The target was the Pcc1-like subunit of the KEOPS complex from a Thermoproteota archaeon. Its binding site combined a partly hydrophobic helical surface, a neighbouring acidic strand and the N-terminal segment.

Target sequence: MEVTLSITIRIEGERSLIERIRNALLPDFISTILDDNVEIRGRKAVWKINLAAETISRLRAITNSMLRAISLALEIENILEGMEKDLNNKLNK

The binder was a nanobody, numbered sequentially rather than by an antibody scheme, which began as: QVQLQESGGGLVQAGGSLRLSCAASGSNAILLTMGWYRQAPGKLRELVAAILTSGYEYYADSVKGRFTISRDNAKNTVYLQMNSLKAEDTAVYYCNAKVSISDLNFRYWGQGTQVTVSS

Predicted complex (target, then binder):
């Protein structure tokens, strides 16, 4: 029996964005997740992620890694949106 | 306060199937993420499959398409259906459960069940 420390990250945003980020990140964090939940609120969604570790130092490292992964996923989404906009501008002649 | 009991292991020929079961017992426990790990002699324990309370299923690349994890919340039991077994699947398989008891979080391991795949 091992007592674990935990933290909850709550992320709210546009539904399809939240679902894409969740699907991209879950495989990388599956061993440290206690539980997750996605609540759909119309065009919005709330993703709650419970992370666990045996020490506060490890919990901090996992949490920082998750936040960095989310930041990267958002950066990628912004780049792809810009590329789609550029393509659409070229096609609208 | 929570005990995990694996069953269903054994000897099977390559190409065969086995179904592992892991029953959790204990009062006042809320089962969260459950999964299966395996350890072959001389190797580190590796995650094979996991299932979240949300229904999300994870599989290691080496078992995708051959193994299926499922859970029966009424029986507090997680299953691993193993099809198209290969010699490299030979290992001791361990059930793992993440558990909440009185708002505290714990991790429990089963004792392990041997799976041996002969060629």
């Amino acid at each position: 029996m091992e007592v674990t420390l935990s933290i909850t990250i709550r992320i709210e945003g546009e539904r399809s964005l939240i679902e894409r980020i969740r699907n991209a990140l879950l495989p990388d964090f599956i061993s440290t997740i206690l539980d997750d939940n996605v609540e759909i609120r119309g065009r919005k969604a709330v993703w709650k992620i419970n992370l666990a570790a045996e020490t506060i130092s490890r919990l901090r490292a996992i949490t920082n890694s998750m936040l960095r992964a989310i930041s990267l996923a958002l950066e990628i989404e912004n780049i792809l949106e810009g590329m789609e906009k550029d393509l659409n501008n070229k096609l609208n002649k | 306060q929570v005990q995990l009991q694996e069953s269903g292991g054994g000897l099977v020929q390559a190409g065969g199937s086995l179904r592992l079961s892991c029953a959790a017992s204990g009062s006042n426990a809320i089962l969260l993420t459950m999964g299966w790990y395996r350890q072959a002699p001389g190797k580190l324990r590796e995650l094979v499959a996991a299932i979240l309370t949300s229904g999300y299923e994870y599989y290691a690349d080496s078992v995708k398409g051959r193994f299926t994890i499922s859970r029966d919340n009424a029986k507090n039991t997680v299953y691993l259906q193993m099809n198209s077994l290969k010699a490299e699947d030979t290992a001791v398989y361990y059930c793992n459960a993440k558990v909440s008891i009185s708002d505290l979080n714990f991790r429990y391991w089963g004792q392990g069940t041997q799976v041996t795949v002969s060629s």

In the starting model, the binder's CDR1 lay against target Leu34, CDR2 covered target Leu26, Pro27 and Ile30 and reached Arg22, Asp35 and Asp36, and CDR3 ran along the target's N-terminus. All structures and effects described here were computed, and none was measured experimentally. Each design carried binder mutations and was compared with the template, the best design up to that point.

Thr53Arg, in CDR2, was predicted to be helpful. The threonine had packed against target Asp35 and hydrogen-bonded to it, whereas arginine formed a salt bridge there. The charge pairing apparently outweighed some packing lost by binder Leu52 and Phe106, and this design became the template.

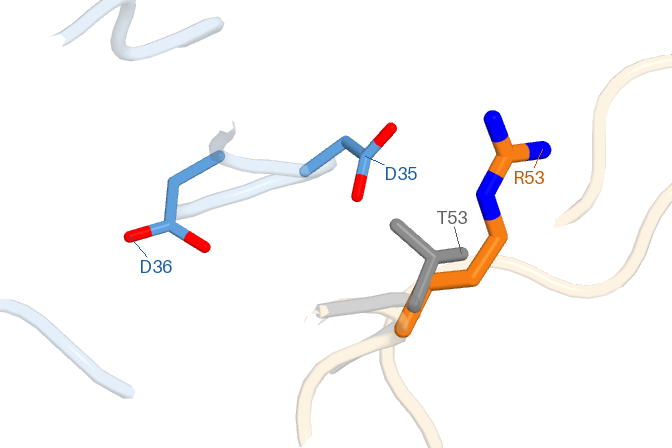
Thr53Arg beside target Asp35 and Asp36, with the old side chain gray, the new one orange and target residues blue. The close-ups each come from a single predicted structure, whose polar contacts are dashed; the text follows the consensus of the predictions, so the two can differ.

Tyr56Val, in CDR2, gave a large predicted loss. Tyrosine had rested on Leu26 and Ile30 of the target helix, and with valine the binder could not be placed reliably. The short side chain probably could not span this hydrophobic patch.

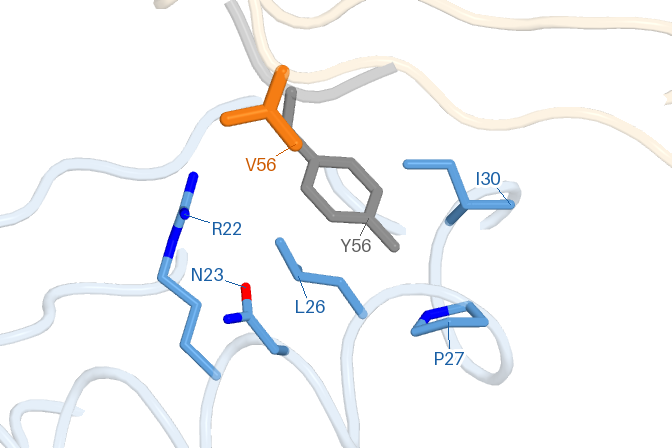
Tyr56Val with target Leu26, Pro27 and Ile30.

With Tyr56Glu, predicted affinity fell steeply. Again no dependable binding arrangement emerged, so the new contacts were unknown. A carboxylate is costly to bury and was presumably a poor replacement for the ring over target Leu26 and Ile30.

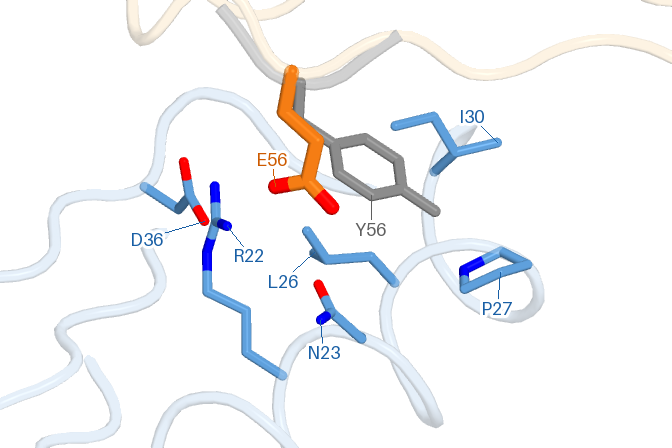
Tyr56Glu with target Arg22, Leu26, Ile30 and Asp36.

Leu104Arg and Arg107Ala, both in CDR3, together came out far ahead in the prediction. Leu104 had lacked a stable partner, but Arg104 formed a salt bridge with target Glu2. Position 107 gave up its salt bridge to target Glu54 and gained a backbone hydrogen bond with target Met1. Binder Asn105 also paired its backbone with target Val3, and binder Phe106 settled against target Glu2. The loop seemed to fit the N-terminus better, though neither mutation could be credited alone. Both entered the template.

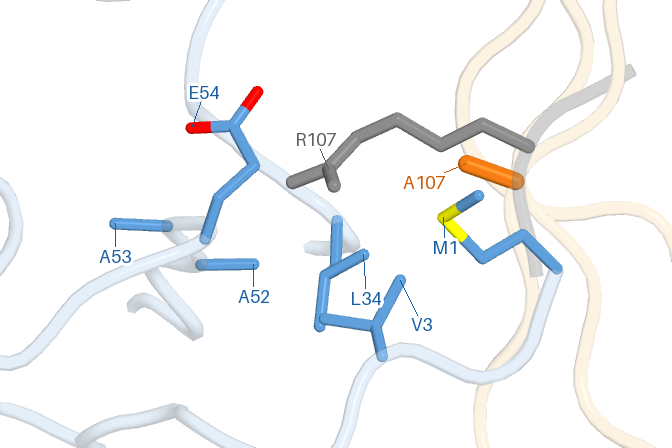
Arg107Ala with target Met1, Val3 and Glu54.

Ser102Arg, in CDR3, left predicted affinity essentially unchanged. Neither residue held a lasting contact with the target, suggesting that positive charge offered little without a partner in reach. The template kept serine.

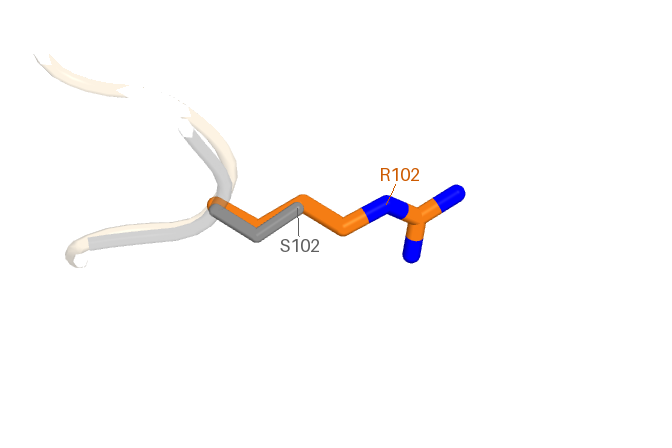
Ser102Arg on the binder, in close-up.

Leu52Ile in CDR2 and Asn105Ser in CDR3 were jointly predicted to be harmful. Isoleucine kept the leucine's contacts with target Leu26 and Ile30 and added Ile33, Asp35 and Asp36. Serine preserved the backbone bond to target Val3 but leaned on that residue instead of target Leu34. The contacts did not clearly explain the loss, and neither mutation was retained.

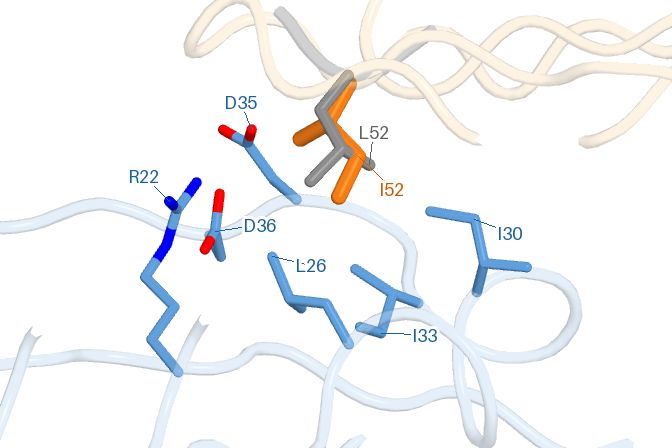
Leu52Ile with target Leu26, Ile30, Ile33, Asp35 and Asp36.

Leu32Gly, in CDR1, came out behind in the prediction. Leucine had lain against target Leu34 and Asp35, while glycine only grazed Leu34. Removing the side chain likely uncovered the strand and may also have loosened the loop.

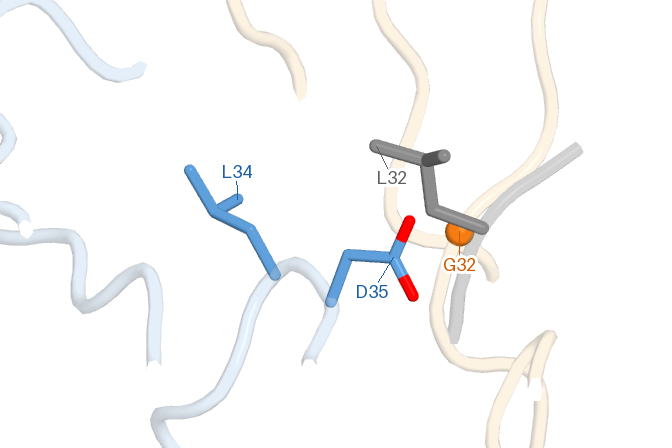
Leu32Gly with target Leu34 and Asp35.

Lys98His, in CDR3, produced a predicted loss. Lysine had extended across target Ile33 and Leu34 to hydrogen-bond with the backbone of target Ser31. Histidine retained only the Leu34 contact, plausibly because its shorter, stiffer side chain could not follow the same path.

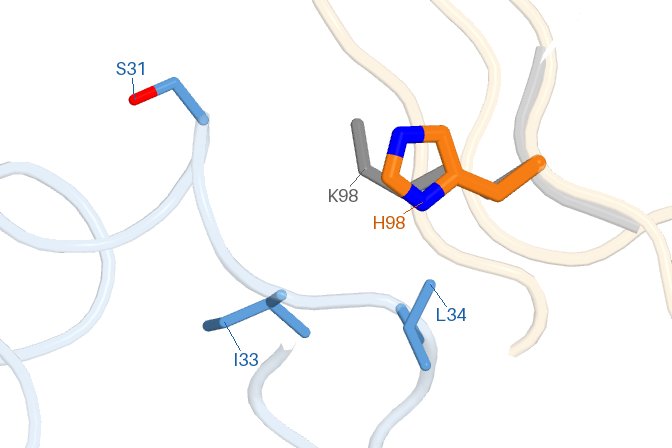
Lys98His with target Ser31, Ile33 and Leu34.

Tyr56Leu was predicted to be very harmful. Leucine still met target Leu26 but no longer reached Ile30, and nearby binder Ser54 lost its hydrogen bond to target Asp36. New packing of binder Ala50 against target Ile30 did not compensate. Hydrophobicity alone seemed insufficient without the breadth of the tyrosine ring.

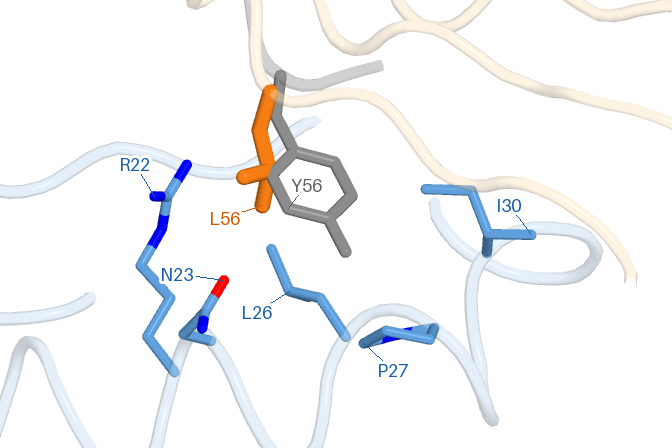
Tyr56Leu with target Leu26, Pro27 and Ile30.

When Tyr56Ile was combined with Arg104Lys, predicted affinity fell sharply. Isoleucine kept target Leu26 but lost Ile30, lysine did not maintain the salt bridge to target Glu2, and binder Ser54 lost its hydrogen bonds to target Arg22 and Asp36. With both CDR2 and CDR3 disturbed, the cost could not be divided between the mutations.

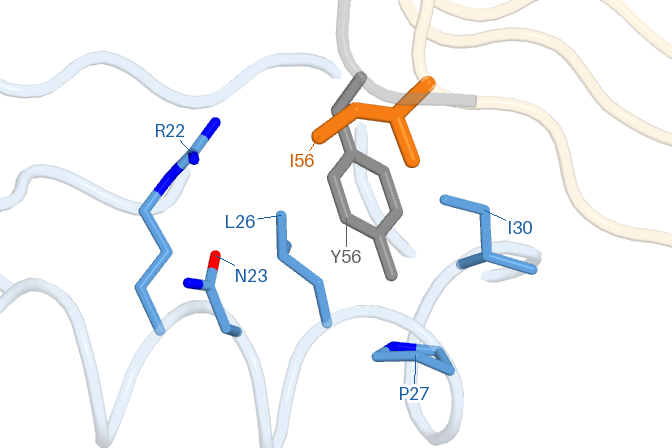
Tyr56Ile with target Arg22, Leu26 and Ile30.

Thr33Lys in CDR1, paired with Ser54Asp in CDR2, came out far behind in the prediction. Threonine had hydrogen-bonded to the backbone of target Ile33 and Leu34. Lysine bonded to that of target Ile30 and Ile33, and the main-chain pairing with Leu34 disappeared. Aspartate replaced the serine's hydrogen bonds to target Arg22 and Asp36 with a salt bridge to Arg22 alone. Lost strand pairing, repulsion from Asp36, or both may have been responsible.

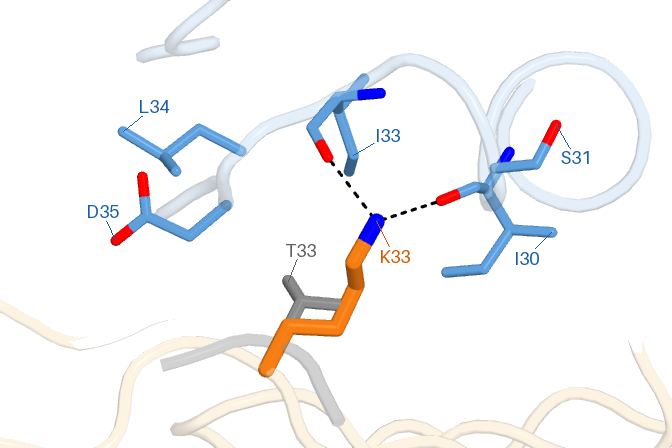
Thr33Lys with target Ile30, Ile33 and Leu34.

Ser54Thr in CDR2 and Ser100Arg in CDR3 brought a predicted gain. Threonine preserved the hydrogen bonds to target Arg22 and Asp36 and added packing against Asp36. Where Ser100 had made no persistent contact, arginine formed a salt bridge with target Asp35. Binder Arg53 also gained a hydrogen bond to the backbone of target Asp36. The pair appeared to tighten the hold on the acidic strand, and both were carried into the template.

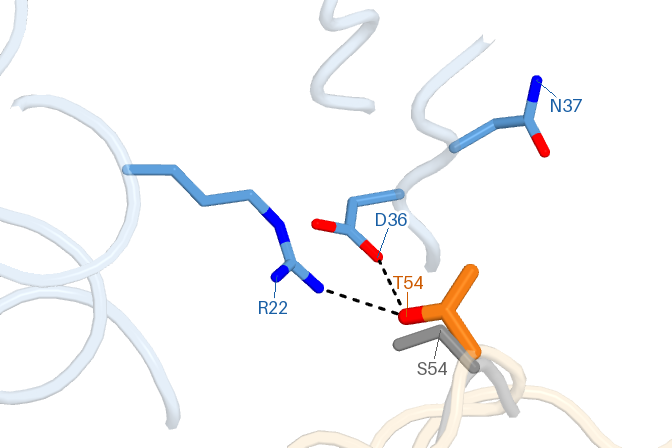
Ser54Thr with target Arg22, Asp36 and Asn37.

With Tyr58Val in CDR2 and Arg100Gln in CDR3, predicted affinity fell. Valine touched target Pro27 and Ile30 as tyrosine had, but neutral glutamine lost the link to target Asp35. Despite some new packing elsewhere, binder Arg53 and Thr54 lost their hydrogen bonds to target Asp36, and binder Tyr56 slipped off target Ile30. The weakened polar network was a likely cause, although either mutation could have contributed.

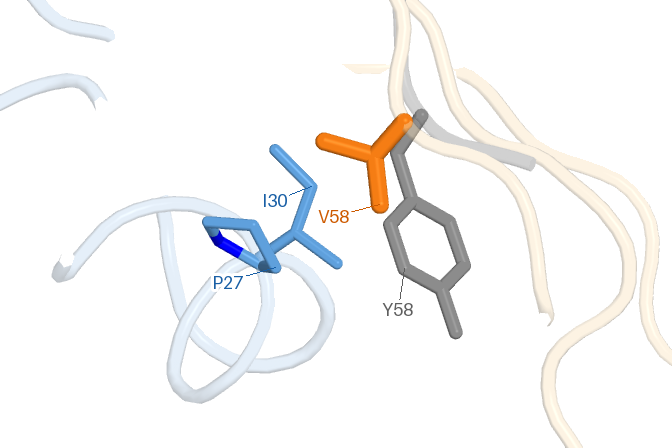
Tyr58Val with target Pro27 and Ile30.

Lys98Tyr and Phe106His, both in CDR3, led to a large predicted loss. In the template, lysine lay against target Leu34 and phenylalanine against target Met1 and Glu2. The variant yielded no trustworthy complex, so crowding by tyrosine and poorer packing by the more polar histidine remained conjectures.

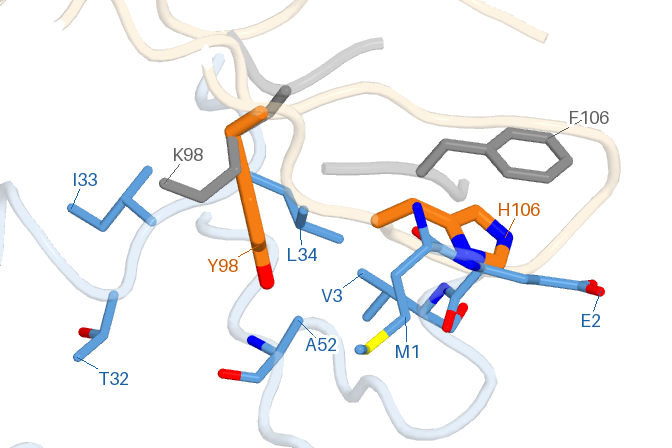
Lys98Tyr and Phe106His with target Met1, Glu2, Ile33 and Leu34.

Asn105Ile was predicted to be harmless, with no clear gain. Isoleucine kept the backbone bond to target Val3 and the contact with Leu34, and added packing on Val3, while binder Leu32 lost touch with target Leu34. These changes may have cancelled out. The template kept asparagine.

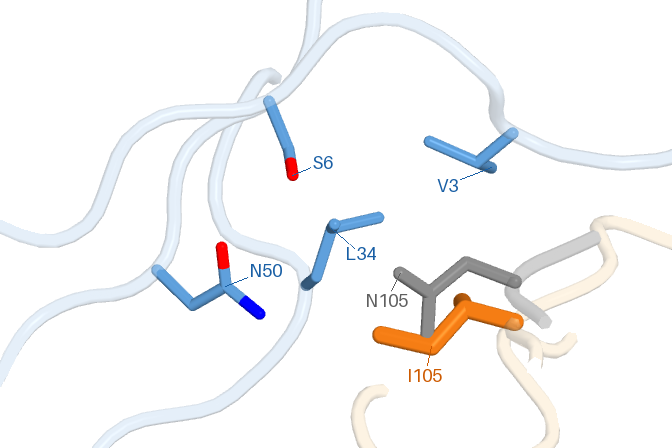
Asn105Ile with target Val3, Ser6, Leu34 and Asn50.

Thr54Ile lowered predicted affinity severely. Threonine had hydrogen-bonded to target Arg22 and Asp36, whereas isoleucine found no consistent partner. Both side chains are beta-branched, which pointed to the missing hydroxyl, perhaps with the extra bulk, as the problem at this charged spot.

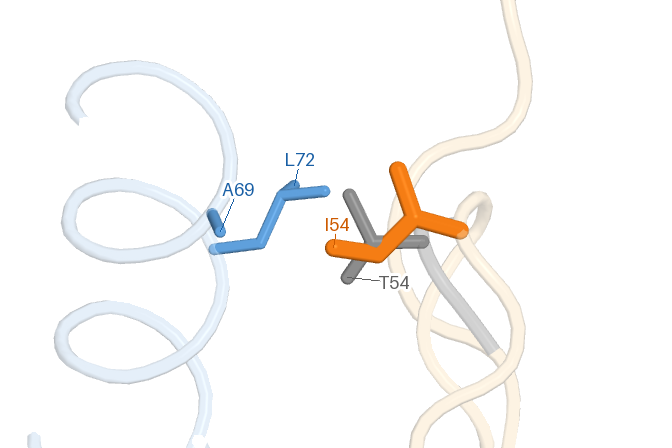
Thr54Ile with target Ala69 and Leu72.

Ala107Ile came out level with the template in the prediction. The backbone bond to target Met1 survived, and the larger side chain added packing against target Val3 without evident benefit. This position seemed to contribute mainly through its main chain, and alanine stayed.

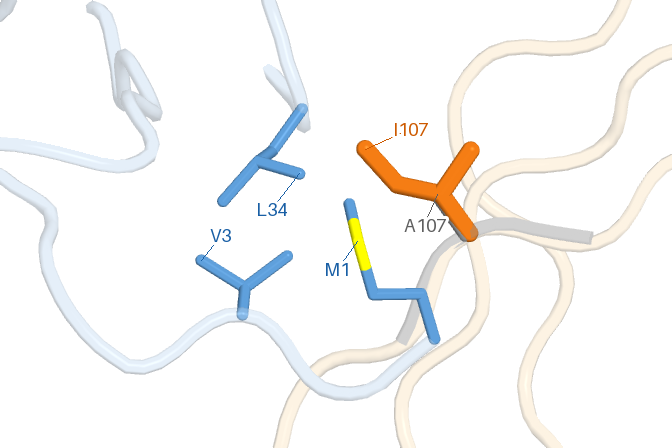
Ala107Ile with target Met1, Val3 and Leu34.

Leu52Val was predicted to be harmful. Leucine had sat against target Leu26, Ile30 and Asp36, but valine merely brushed Arg22, Ile30 and Asp36, and binder Arg53 lost its bond to the target backbone. Valine was probably too short to fill the space between helix and strand. Leucine's shape may also have mattered, given the earlier design containing isoleucine here.

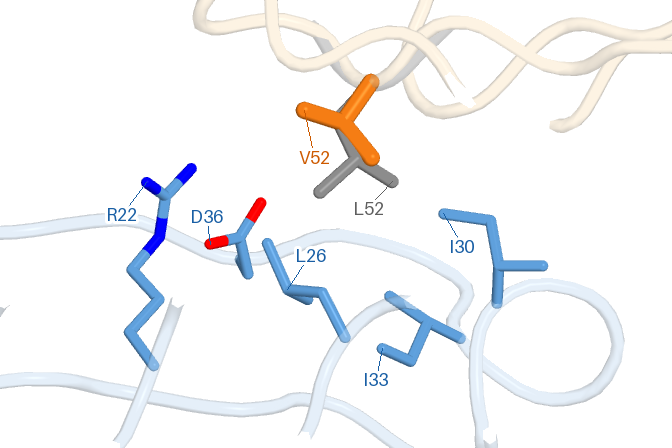
Leu52Val with target Arg22, Leu26, Ile30 and Asp36.

Arg53His together with Tyr56Ile resulted in a heavy predicted loss. The pair removed the arginine that engaged target Asp35 and Asp36 and the ring that covered target Leu26 and Ile30, and the binder's placement became uncertain. Earlier replacements of Tyr56 had been similarly costly, so the effect of histidine itself could not be judged.

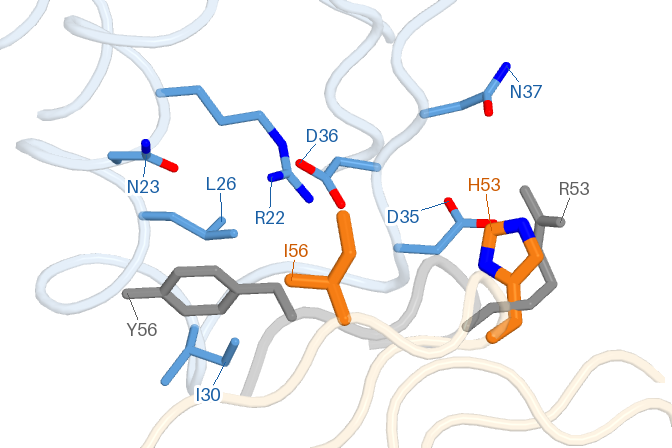
Arg53His and Tyr56Ile with target Leu26, Ile30, Asp35 and Asp36.

The best design overall carried Thr53Arg, Ser54Thr, Ser100Arg, Leu104Arg and Arg107Ala. It came out far ahead of the starting nanobody in the prediction, with a confidently modelled interface.

Its sequence was: QVQLQESGGGLVQAGGSLRLSCAASGSNAILLTMGWYRQAPGKLRELVAAILRTGYEYYADSVKGRFTISRDNAKNTVYLQMNSLKAEDTAVYYCNAKVRISDRNFAYWGQGTQVTVSS

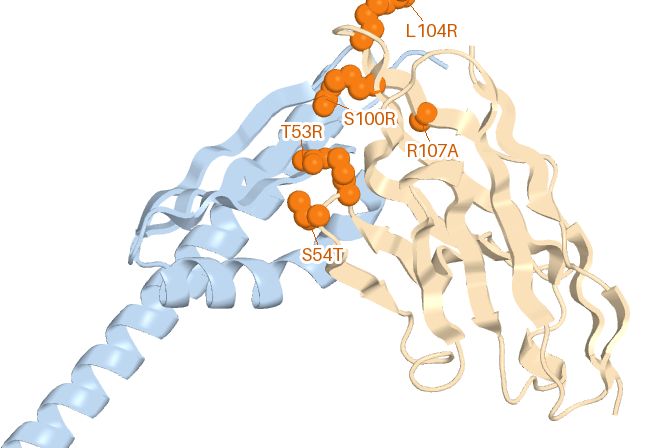
The whole final complex, with the target pale blue, the binder pale orange and side chains that differ from the start as orange spheres.

The predictions favored a binder that covered the target's hydrophobic helix and met its acidic residues with arginine. Over target Leu26 and Ile30 they preferred binder Leu52 and especially the aromatic Tyr56, with Tyr58 alongside. Binder Arg53 and Arg100 paired with target Asp35, and binder Arg104 with target Glu2, although only Arg53 was shown to help on its own. Between target Arg22 and Asp36, binder position 54 did best with a small hydroxyl side chain. Around target Leu34, the favored binder residues were the hydrophobic Leu32, the hydrogen-bonding Thr33 and the long, flexible Lys98. Binder positions 105 and 107, flanking Phe106, held the target's N-terminus through their backbones, and each tolerated isoleucine.

The predictions argued against aliphatic or acidic replacements for binder Tyr56, shorter side chains at 32 or 52, rings at 98, and loss of the hydroxyl at 54. Extra packing did not by itself raise predicted affinity, and added positive charge featured in predicted gains only where it reached an acidic residue of the target.